User: I have a 93-residue minibinder and its target, an anti-sigma factor antagonist from Microbispora. How does the starting design sit?

Target: MVALMKDLRVTTNLHPPFTIITVTGELDAASQHLVREAAETPLTRPDVRLLFDLTHLDFIDSSGMDVILDCYSRLDQAGRVAVCGLSAHQQRLFDLMGITGRIPTYPTLQDALTYGAEP

Starting binder: DEEEEEEIEEFEEELEEFFEESVELTVSDQAKFLRKLHEVAKKSTNIDKAKKLAKKFIKKGKEKSKDNEDAQELLSFHENNFGRLFKYKKKKQ

Backbone model:
């Protein structure tokens, strides 16, 4: 029996108006640099809109949430960063960290693409 | 090595100073210090010291946030998940 190892995987896809950063696995201080690295190129574009798809995220801590906040700060405009796919527990953590007051969250990727795409 | 040891000692001193001076541990302060603790623990070859620092932070943090239920809930979450810092580390002893 091969033990299942949960590594972080980050993919980036252009789905206008969003650049979607999809994160799978465990997002913590040991892995958060992979998300920062994936965001570097999109963040060079002044009109970028980032959508973090966390549907398949197994774990996130304050270090992981800090990455999303850093992207928000670097874009300096409301509506340029959104998140989708959080579990109920993860949504509670985002609320506690004060993230939801600054960064919109959507239950699913489809909801984000439908309701988050407005200018 | 010597650089790793200095970073651990500097963080420990910063943490002690914060708890002596602060009136309350806010959720924002908590997030900042938890990230630093995670980075220090990741680099440390002294797992026992890293665990003691984490336990000290949680204990003092709960004391400094007794009237802040949100901060208490977040600290409890991190207390339950600190084991992830050591999940893939090889034991040195």
């Amino acid at each position: 029996m091969v033990a299942l190892m949960k590594d972080l995987r980050v993919t980036t896809n252009l789905h206008p108006p969003f650049t979607i950063i999809t994160v799978t696995g465990e997002l913590d201080a040991a892995s958060q640099h992979l998300v920062r690295e994936a965001a570097e190129t999109p963040l060079t574009r002044p009109d970028v809109r980032l959508l973090f798809d966390l549907t398949h995220l197994d774990f996130i801590d304050s270090s992981g949430m800090d990455v999303i906040l850093d992207c928000y700060s670097r874009l300096d405009q409301a509506g340029r960063v959104a998140v989708c796919g959080l579990s109920a527990h993860q949504q509670r953590l985002f609320d506690l960290m004060g993230i939801t007051g600054r960064i919109p969250t959507y239950p699913t990727l489809q909801d984000a693409l439908t309701y988050g795409a407005e200018p | 090595d010597e650089e790793e040891e200095e970073e651990i000692e500097e963080f420990e001193e910063e943490l002690e100073e914060f708890f002596e001076e602060s009136v309350e541990l806010t959720v924002s302060d908590q997030a900042k210090f938890l990230r630093k603790l995670h980075e220090v623990a990741k680099k440390s070859t002294n797992i026992d010291k890293a665990k003691k620092l984490a336990k000290k932070f949680i204990k003092k943090g709960k004391e400094k946030s007794k009237d802040n239920e949100d901060a208490q809930e977040l600290l409890s979450f991190h207390e339950n998940n600190f084991g992830r810092l050591f999940k893939y580390k090889k034991k040195k002893q």

Expert: It binds through its second and fourth helices. Binder Val27, Asp70, Leu74 and Phe77 cover a hydrophobic patch formed by target Leu93, Leu96 and Met97. Around it, binder Arg35 forms a salt bridge with target Asp66, binder Glu73 with target Arg92, and binder Arg84 and Lys87 with target Glu26. All structures and binding effects here are computed predictions, not measurements.

User: The first step swaps arginine 35 to glutamate and histidine 78 to leucine. Arg35 pairs with target Asp66 but lies near target Arg36, and His78 touches target Ser62. Is my colleague right that binding weakens?

Expert: Yes, the prediction agrees, and no reliable pose emerges. Glutamate may be repelled by Asp66, while leucine offers the serine no polar partner. Either swap could be responsible.

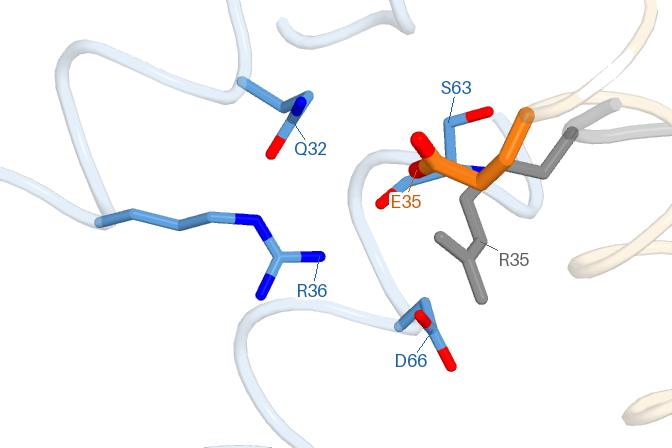
Arginine 35 to glutamate near target Arg36 and Asp66, with the old side chain gray, the new one orange and target residues blue. Throughout, dashed lines are the polar contacts of just the one model drawn; the text goes by what most predictions agree on, which may be fewer bonds.

User: Suppose I introduce glutamate 73 to aspartate and arginine 84 to lysine. Glu73 contacts target Arg92 and Leu96, and Arg84 contacts target Glu26 and Phe59. What happens to binding?

Expert: Predicted binding decreases, and the placement becomes uncertain. Both charges survive, so the salt bridges may also depend on reach and shape.

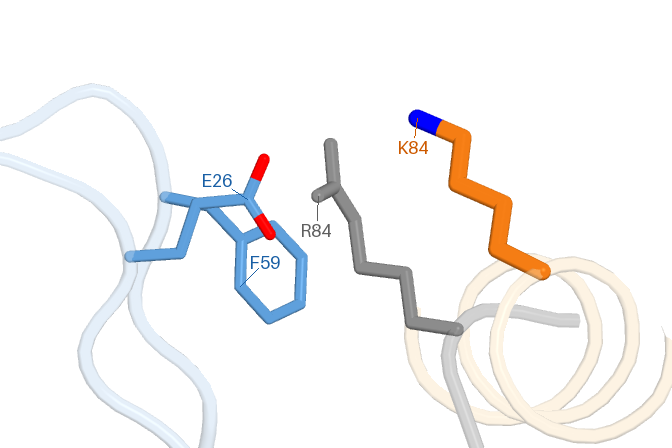
Arginine 84 to lysine, with target Glu26 and Phe59.

User: Can glycine 61 to alanine with glutamate 73 to aspartate be considered beneficial? Binder Gly61 has no steady target contact, while Glu73 pairs with target Arg92.

Expert: No, the pair is predicted to be detrimental, with no dependable pose. Asp73 features in both this setback and the previous one, suggesting it is too short, though it is never tested alone.

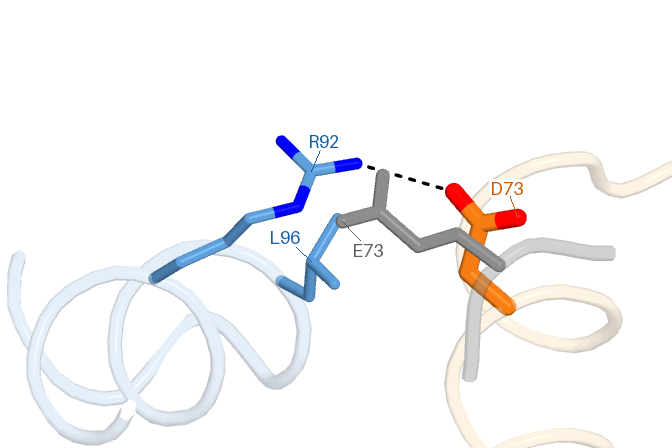
Glutamate 73 to aspartate, with target Arg92 and Leu96.

User: Next come arginine 35 to methionine and lysine 42 to methionine. Arg35 sits by target Asp66 and Arg36, and Lys42 has no consistent partner. Does this bind more poorly, as my colleague thinks?

Expert: No, it is predicted to bind far more strongly and becomes the current lead. Met35 packs against target Ser62, Asp66 and Met97, while Met42 grazes target Ser63. The pose shifts, letting binder His38 hydrogen-bond to Ser63, while binder Val27 leaves Met97. Added packing and relief from repulsion by Arg36 may outweigh the lost salt bridge, but the swaps share the credit.

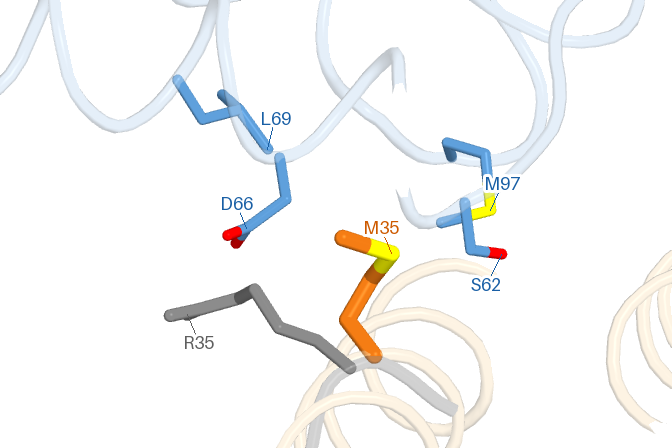
Arginine 35 to methionine, with target Ser62, Asp66, Leu69 and Met97.

User: On that lead, what happens with leucine 74 to phenylalanine? Leu74 rests on target Met97.

Expert: Predicted binding drops sharply, and the binder has no convincing placement. The rigid ring probably overfills a space that suits leucine.

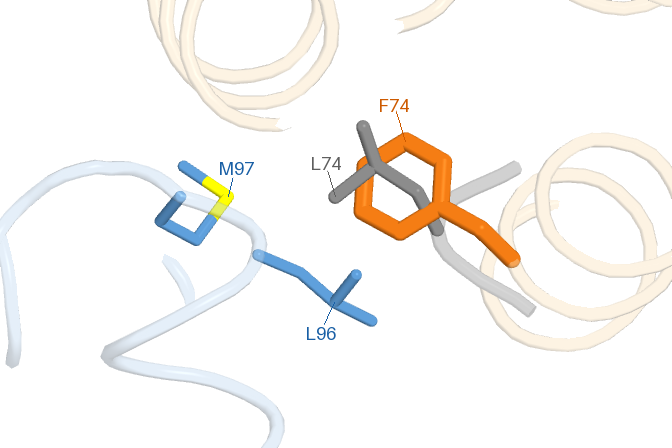
Leucine 74 to phenylalanine, with target Leu96 and Met97.

User: Would alanine 31 to leucine with tyrosine 88 to isoleucine help? Ala31 touches target Met97, and Tyr88 lies on target Ala29 and Ala30.

Expert: No, the pair is predicted to be very harmful, leaving the pose unresolved. Leucine may crowd Met97, or isoleucine may cover the alanines less well than a flat ring.

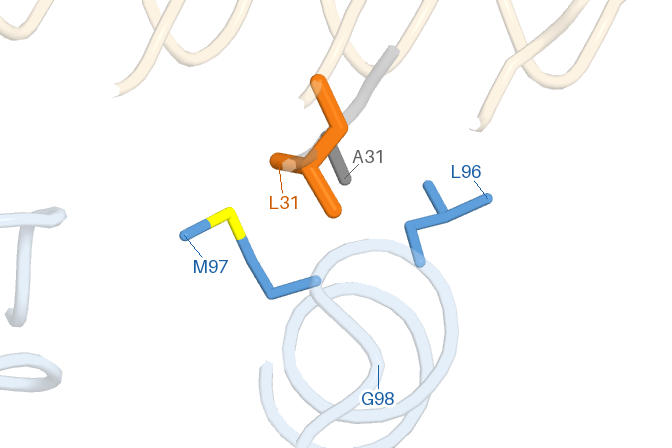
Alanine 31 to leucine, with target Leu96, Met97 and Gly98.

User: My colleague expects methionine 35 to glycine to weaken binding. Met35 contacts target Ser62, Asp66 and Met97. Is that so?

Expert: Yes, modeled binding is far weaker, without a trustworthy pose. Glycine removes the packing side chain and may also loosen the helix.

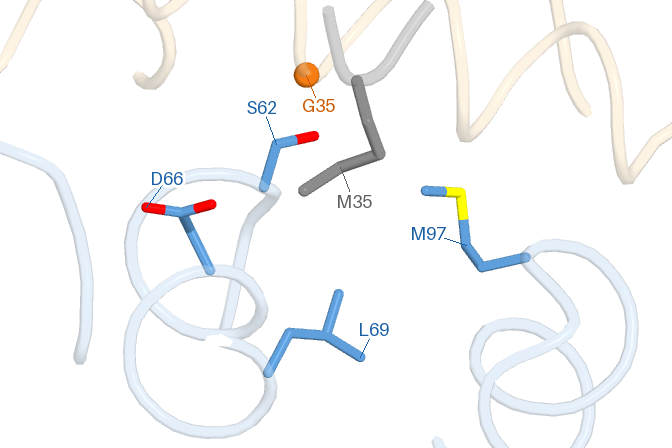
Methionine 35 to glycine, with target Ser62, Asp66, Leu69 and Met97.

User: Say I introduce arginine 84 to alanine. Arg84 now pairs with target Glu26 and Asp28 and leans on Phe59. How does binding respond?

Expert: It is predicted to fall steeply, and no clear arrangement is found. Alanine can neither pair with the acids nor reach across the ring, which likely explains the loss.

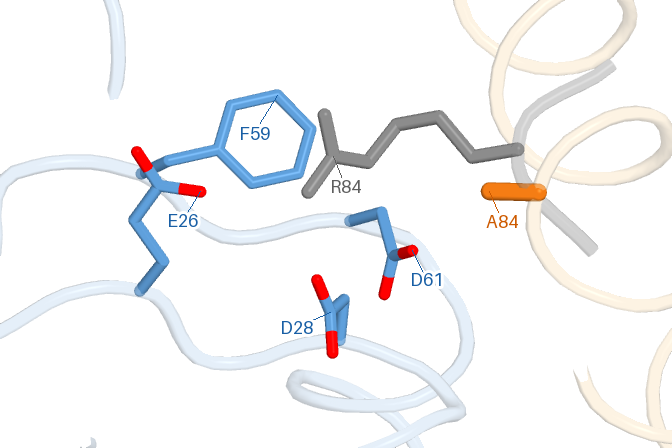
Arginine 84 to alanine, with target Glu26, Asp28, Phe59 and Asp61.

User: Is glutamate 73 to lysine with phenylalanine 77 to leucine beneficial? Glu73 contacts target Arg92 and Leu96, and Phe77 contacts target Asp61, Met65 and Leu93.

Expert: No, the prediction is much worse, and the docking is uncertain. Lysine would face a like charge in Arg92, and leucine would fill less of the hydrophobic patch. Their effects cannot be separated.

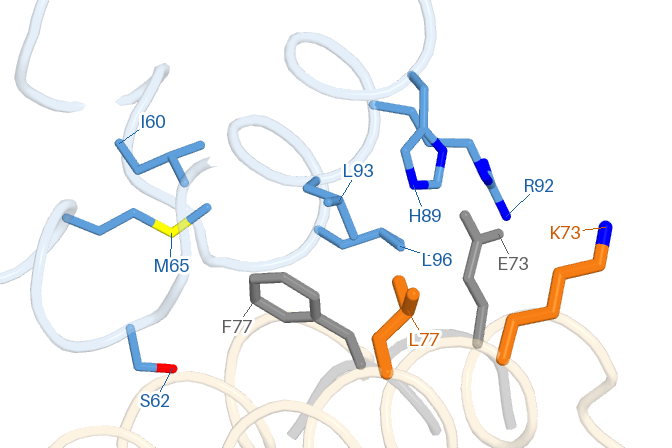
Glutamate 73 to lysine and phenylalanine 77 to leucine, with target Met65, Arg92, Leu93 and Leu96.

User: Take methionine 35 to tyrosine with tyrosine 88 to leucine. Met35 meets target Ser62, Asp66 and Met97, and Tyr88 covers target Ala29 and Ala30. Is my colleague right to expect poorer binding?

Expert: Yes, predicted binding is far poorer. Tyr35 hydrogen-bonds to Asp66 and touches target Leu69, but gives up Met97, while Leu88 still meets both alanines. A new hydrogen bond may not repay lost packing, though either swap could be the cause.

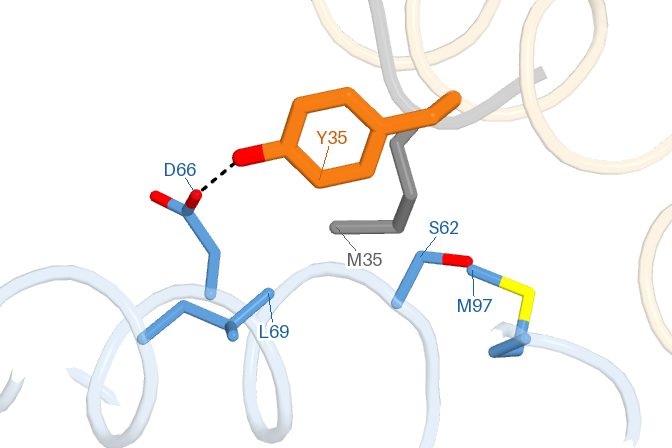
Methionine 35 to tyrosine, with target Ser62, Asp66, Leu69 and Met97.

User: What if I introduce aspartate 70 to methionine and glutamate 73 to lysine? Both old residues pair with target Arg92 and touch Leu96.

Expert: Computed binding decreases greatly, with no settled pose. Arg92 would lose its acidic partners and gain a positive neighbor, which methionine's extra hydrophobic surface probably cannot offset.

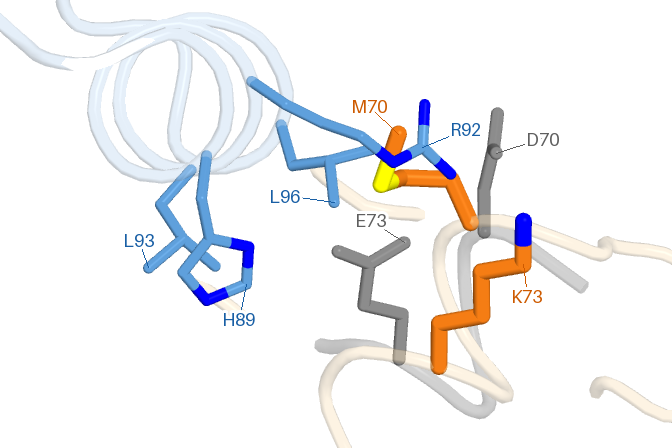
Aspartate 70 to methionine and glutamate 73 to lysine, with target Arg92 and Leu96.

User: Does leucine 85 to phenylalanine count as beneficial? Leu85 only brushes target Ala29.

Expert: No, it is predicted to be detrimental. Phe85 packs against Ala29, but binder Asn81 loses a hydrogen bond to target Ser62. The larger ring may nudge the helix out of position, though the contacts do not fully explain the result.

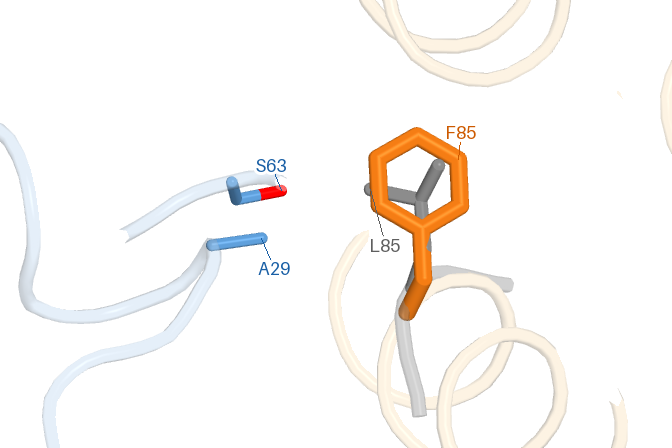
Leucine 85 to phenylalanine, with target Ala29 and Ser63.

User: My colleague thinks glutamate 39 to aspartate with tyrosine 88 to tryptophan weakens binding. Glu39 lies near the like-charged target Asp66, and Tyr88 sits on target Ala29 and Ala30. Is that true?

Expert: Yes, the predicted loss is large, and the pose is unreliable. Aspartate keeps the negative charge and suits a helix less well, while tryptophan may be too bulky there.

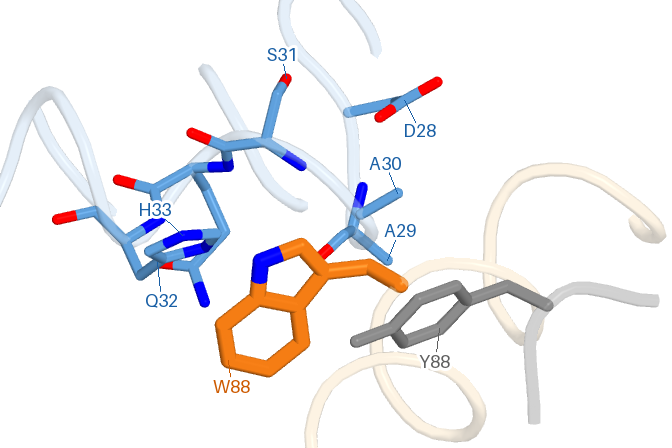
Tyrosine 88 to tryptophan, with target Asp28, Ala29, Ala30 and Gln32.

User: What happens with arginine 84 to glutamine, given Arg84's salt bridges to target Glu26 and Asp28?

Expert: Predicted binding falls a long way, and the binder cannot be placed with confidence. Glutamine is polar but neutral and shorter. Together with the alanine result, this suggests the site wants a long, positive side chain.

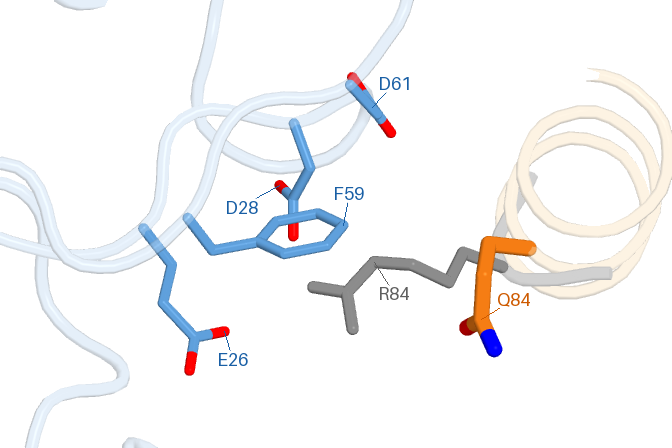
Arginine 84 to glutamine, with target Glu26, Asp28, Phe59 and Asp61.

User: Can methionine 42 to tryptophan be regarded as beneficial? Met42 just skims target Ser63.

Expert: Yes, it is predicted to be beneficial, and this becomes the current lead. Trp42 packs against target Ala29 and Ala30. Binder His38 gains a hydrogen bond to target Asp61 and binder Met35 reaches target Leu69, although binder Phe77 loses target Asp61 and Met65. The broad ring probably covers loop surface that methionine leaves exposed.

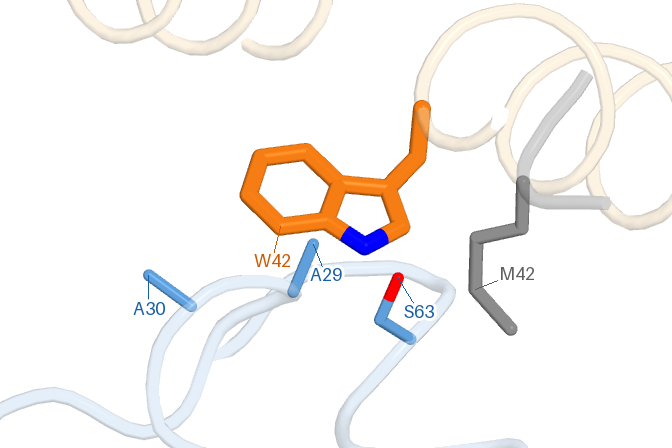
Methionine 42 to tryptophan, with target Ala29, Ala30 and Ser63.

User: Now consider methionine 35 to asparagine with glutamate 73 to asparagine. Met35 touches target Leu69 and Met97, and Glu73 touches target Arg92 and Leu96. Does my colleague's forecast of weaker binding hold?

Expert: Yes, modeled binding is much weaker, with no credible pose. Short, neutral asparagine likely provides neither the hydrophobic packing at 35 nor the salt bridge at 73.

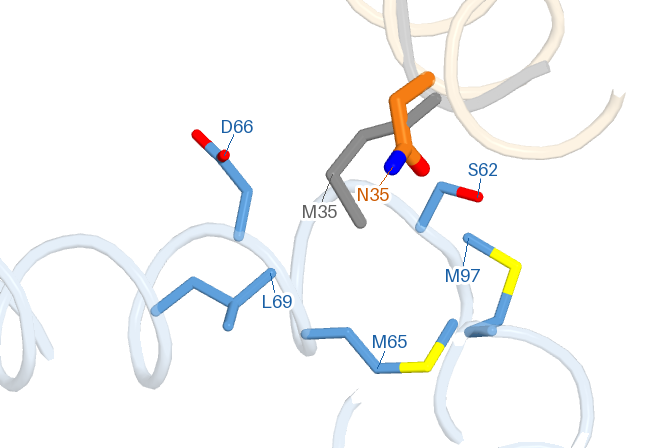
Methionine 35 to asparagine, with target Asp66, Leu69 and Met97.

User: Suppose I introduce asparagine 81 to serine. Asn81 rests against target Asp61. What happens to binding?

Expert: Predicted binding increases, making this the current lead. Ser81 keeps the Asp61 contact and hydrogen-bonds to both the backbone and side chain of target Ser62. The pose shifts: binder His38 trades its bond to Asp61 for one to Ser62, and binder Trp42 trades target Ala30 for Gln32. The smaller side chain probably allows a closer polar fit.

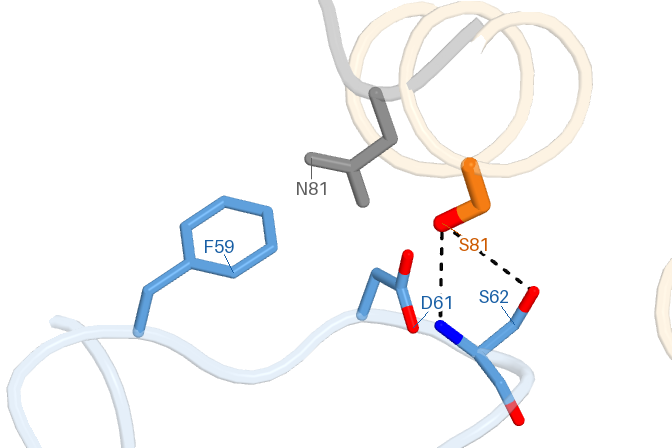
Asparagine 81 to serine, with target Phe59, Asp61 and Ser62.

User: Is tyrosine 88 to phenylalanine beneficial? Tyr88 still covers target Ala29 and Ala30.

Expert: No, it is predicted to be about neutral, so the lead keeps tyrosine. Phe88 touches the same alanines, suggesting that the hydroxyl adds little.

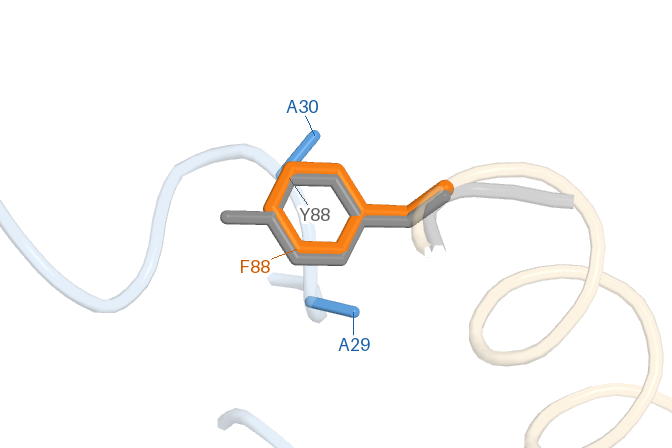
Tyrosine 88 to phenylalanine, with target Ala29 and Ala30.

User: Which design comes out best, and what does this target want?

Expert: The best carries Met35, Trp42 and Ser81. It is predicted to bind far better than the start, with a confidently modeled interface.

Final binder: DEEEEEEIEEFEEELEEFFEESVELTVSDQAKFLMKLHEVAWKSTNIDKAKKLAKKFIKKGKEKSKDNEDAQELLSFHENSFGRLFKYKKKKQ

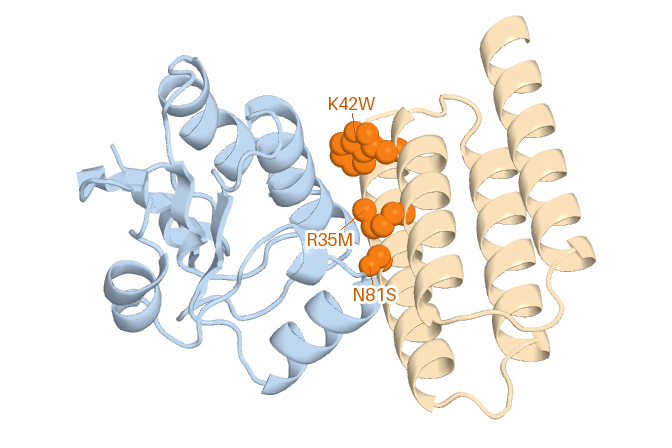
The final complex, with the target pale blue, the binder pale orange and the changed side chains as orange spheres.

The predictions favor snug hydrophobic packing on target Met97 from binder Ala31, Leu74 and Phe77. Methionine is preferred at binder position 35, although it makes no steady contact in the final pose. Binder Trp42 and a tyrosine or phenylalanine at 88 cover the target surface around Ala29, while binder His38 and Ser81 hydrogen-bond to target Ser62, with His38 also reaching Ser63.

They also favor matched charges: binder Asp70 and Glu73 facing target Arg92, and binder Arg84 facing target Glu26, Asp28 and Asp61. They argue against phenylalanine at binder 74 or 85, glycine at 35 and a neutral residue at 84. Shortening or reversing the charge of Glu73 also looks unfavorable, though that evidence comes only from paired swaps.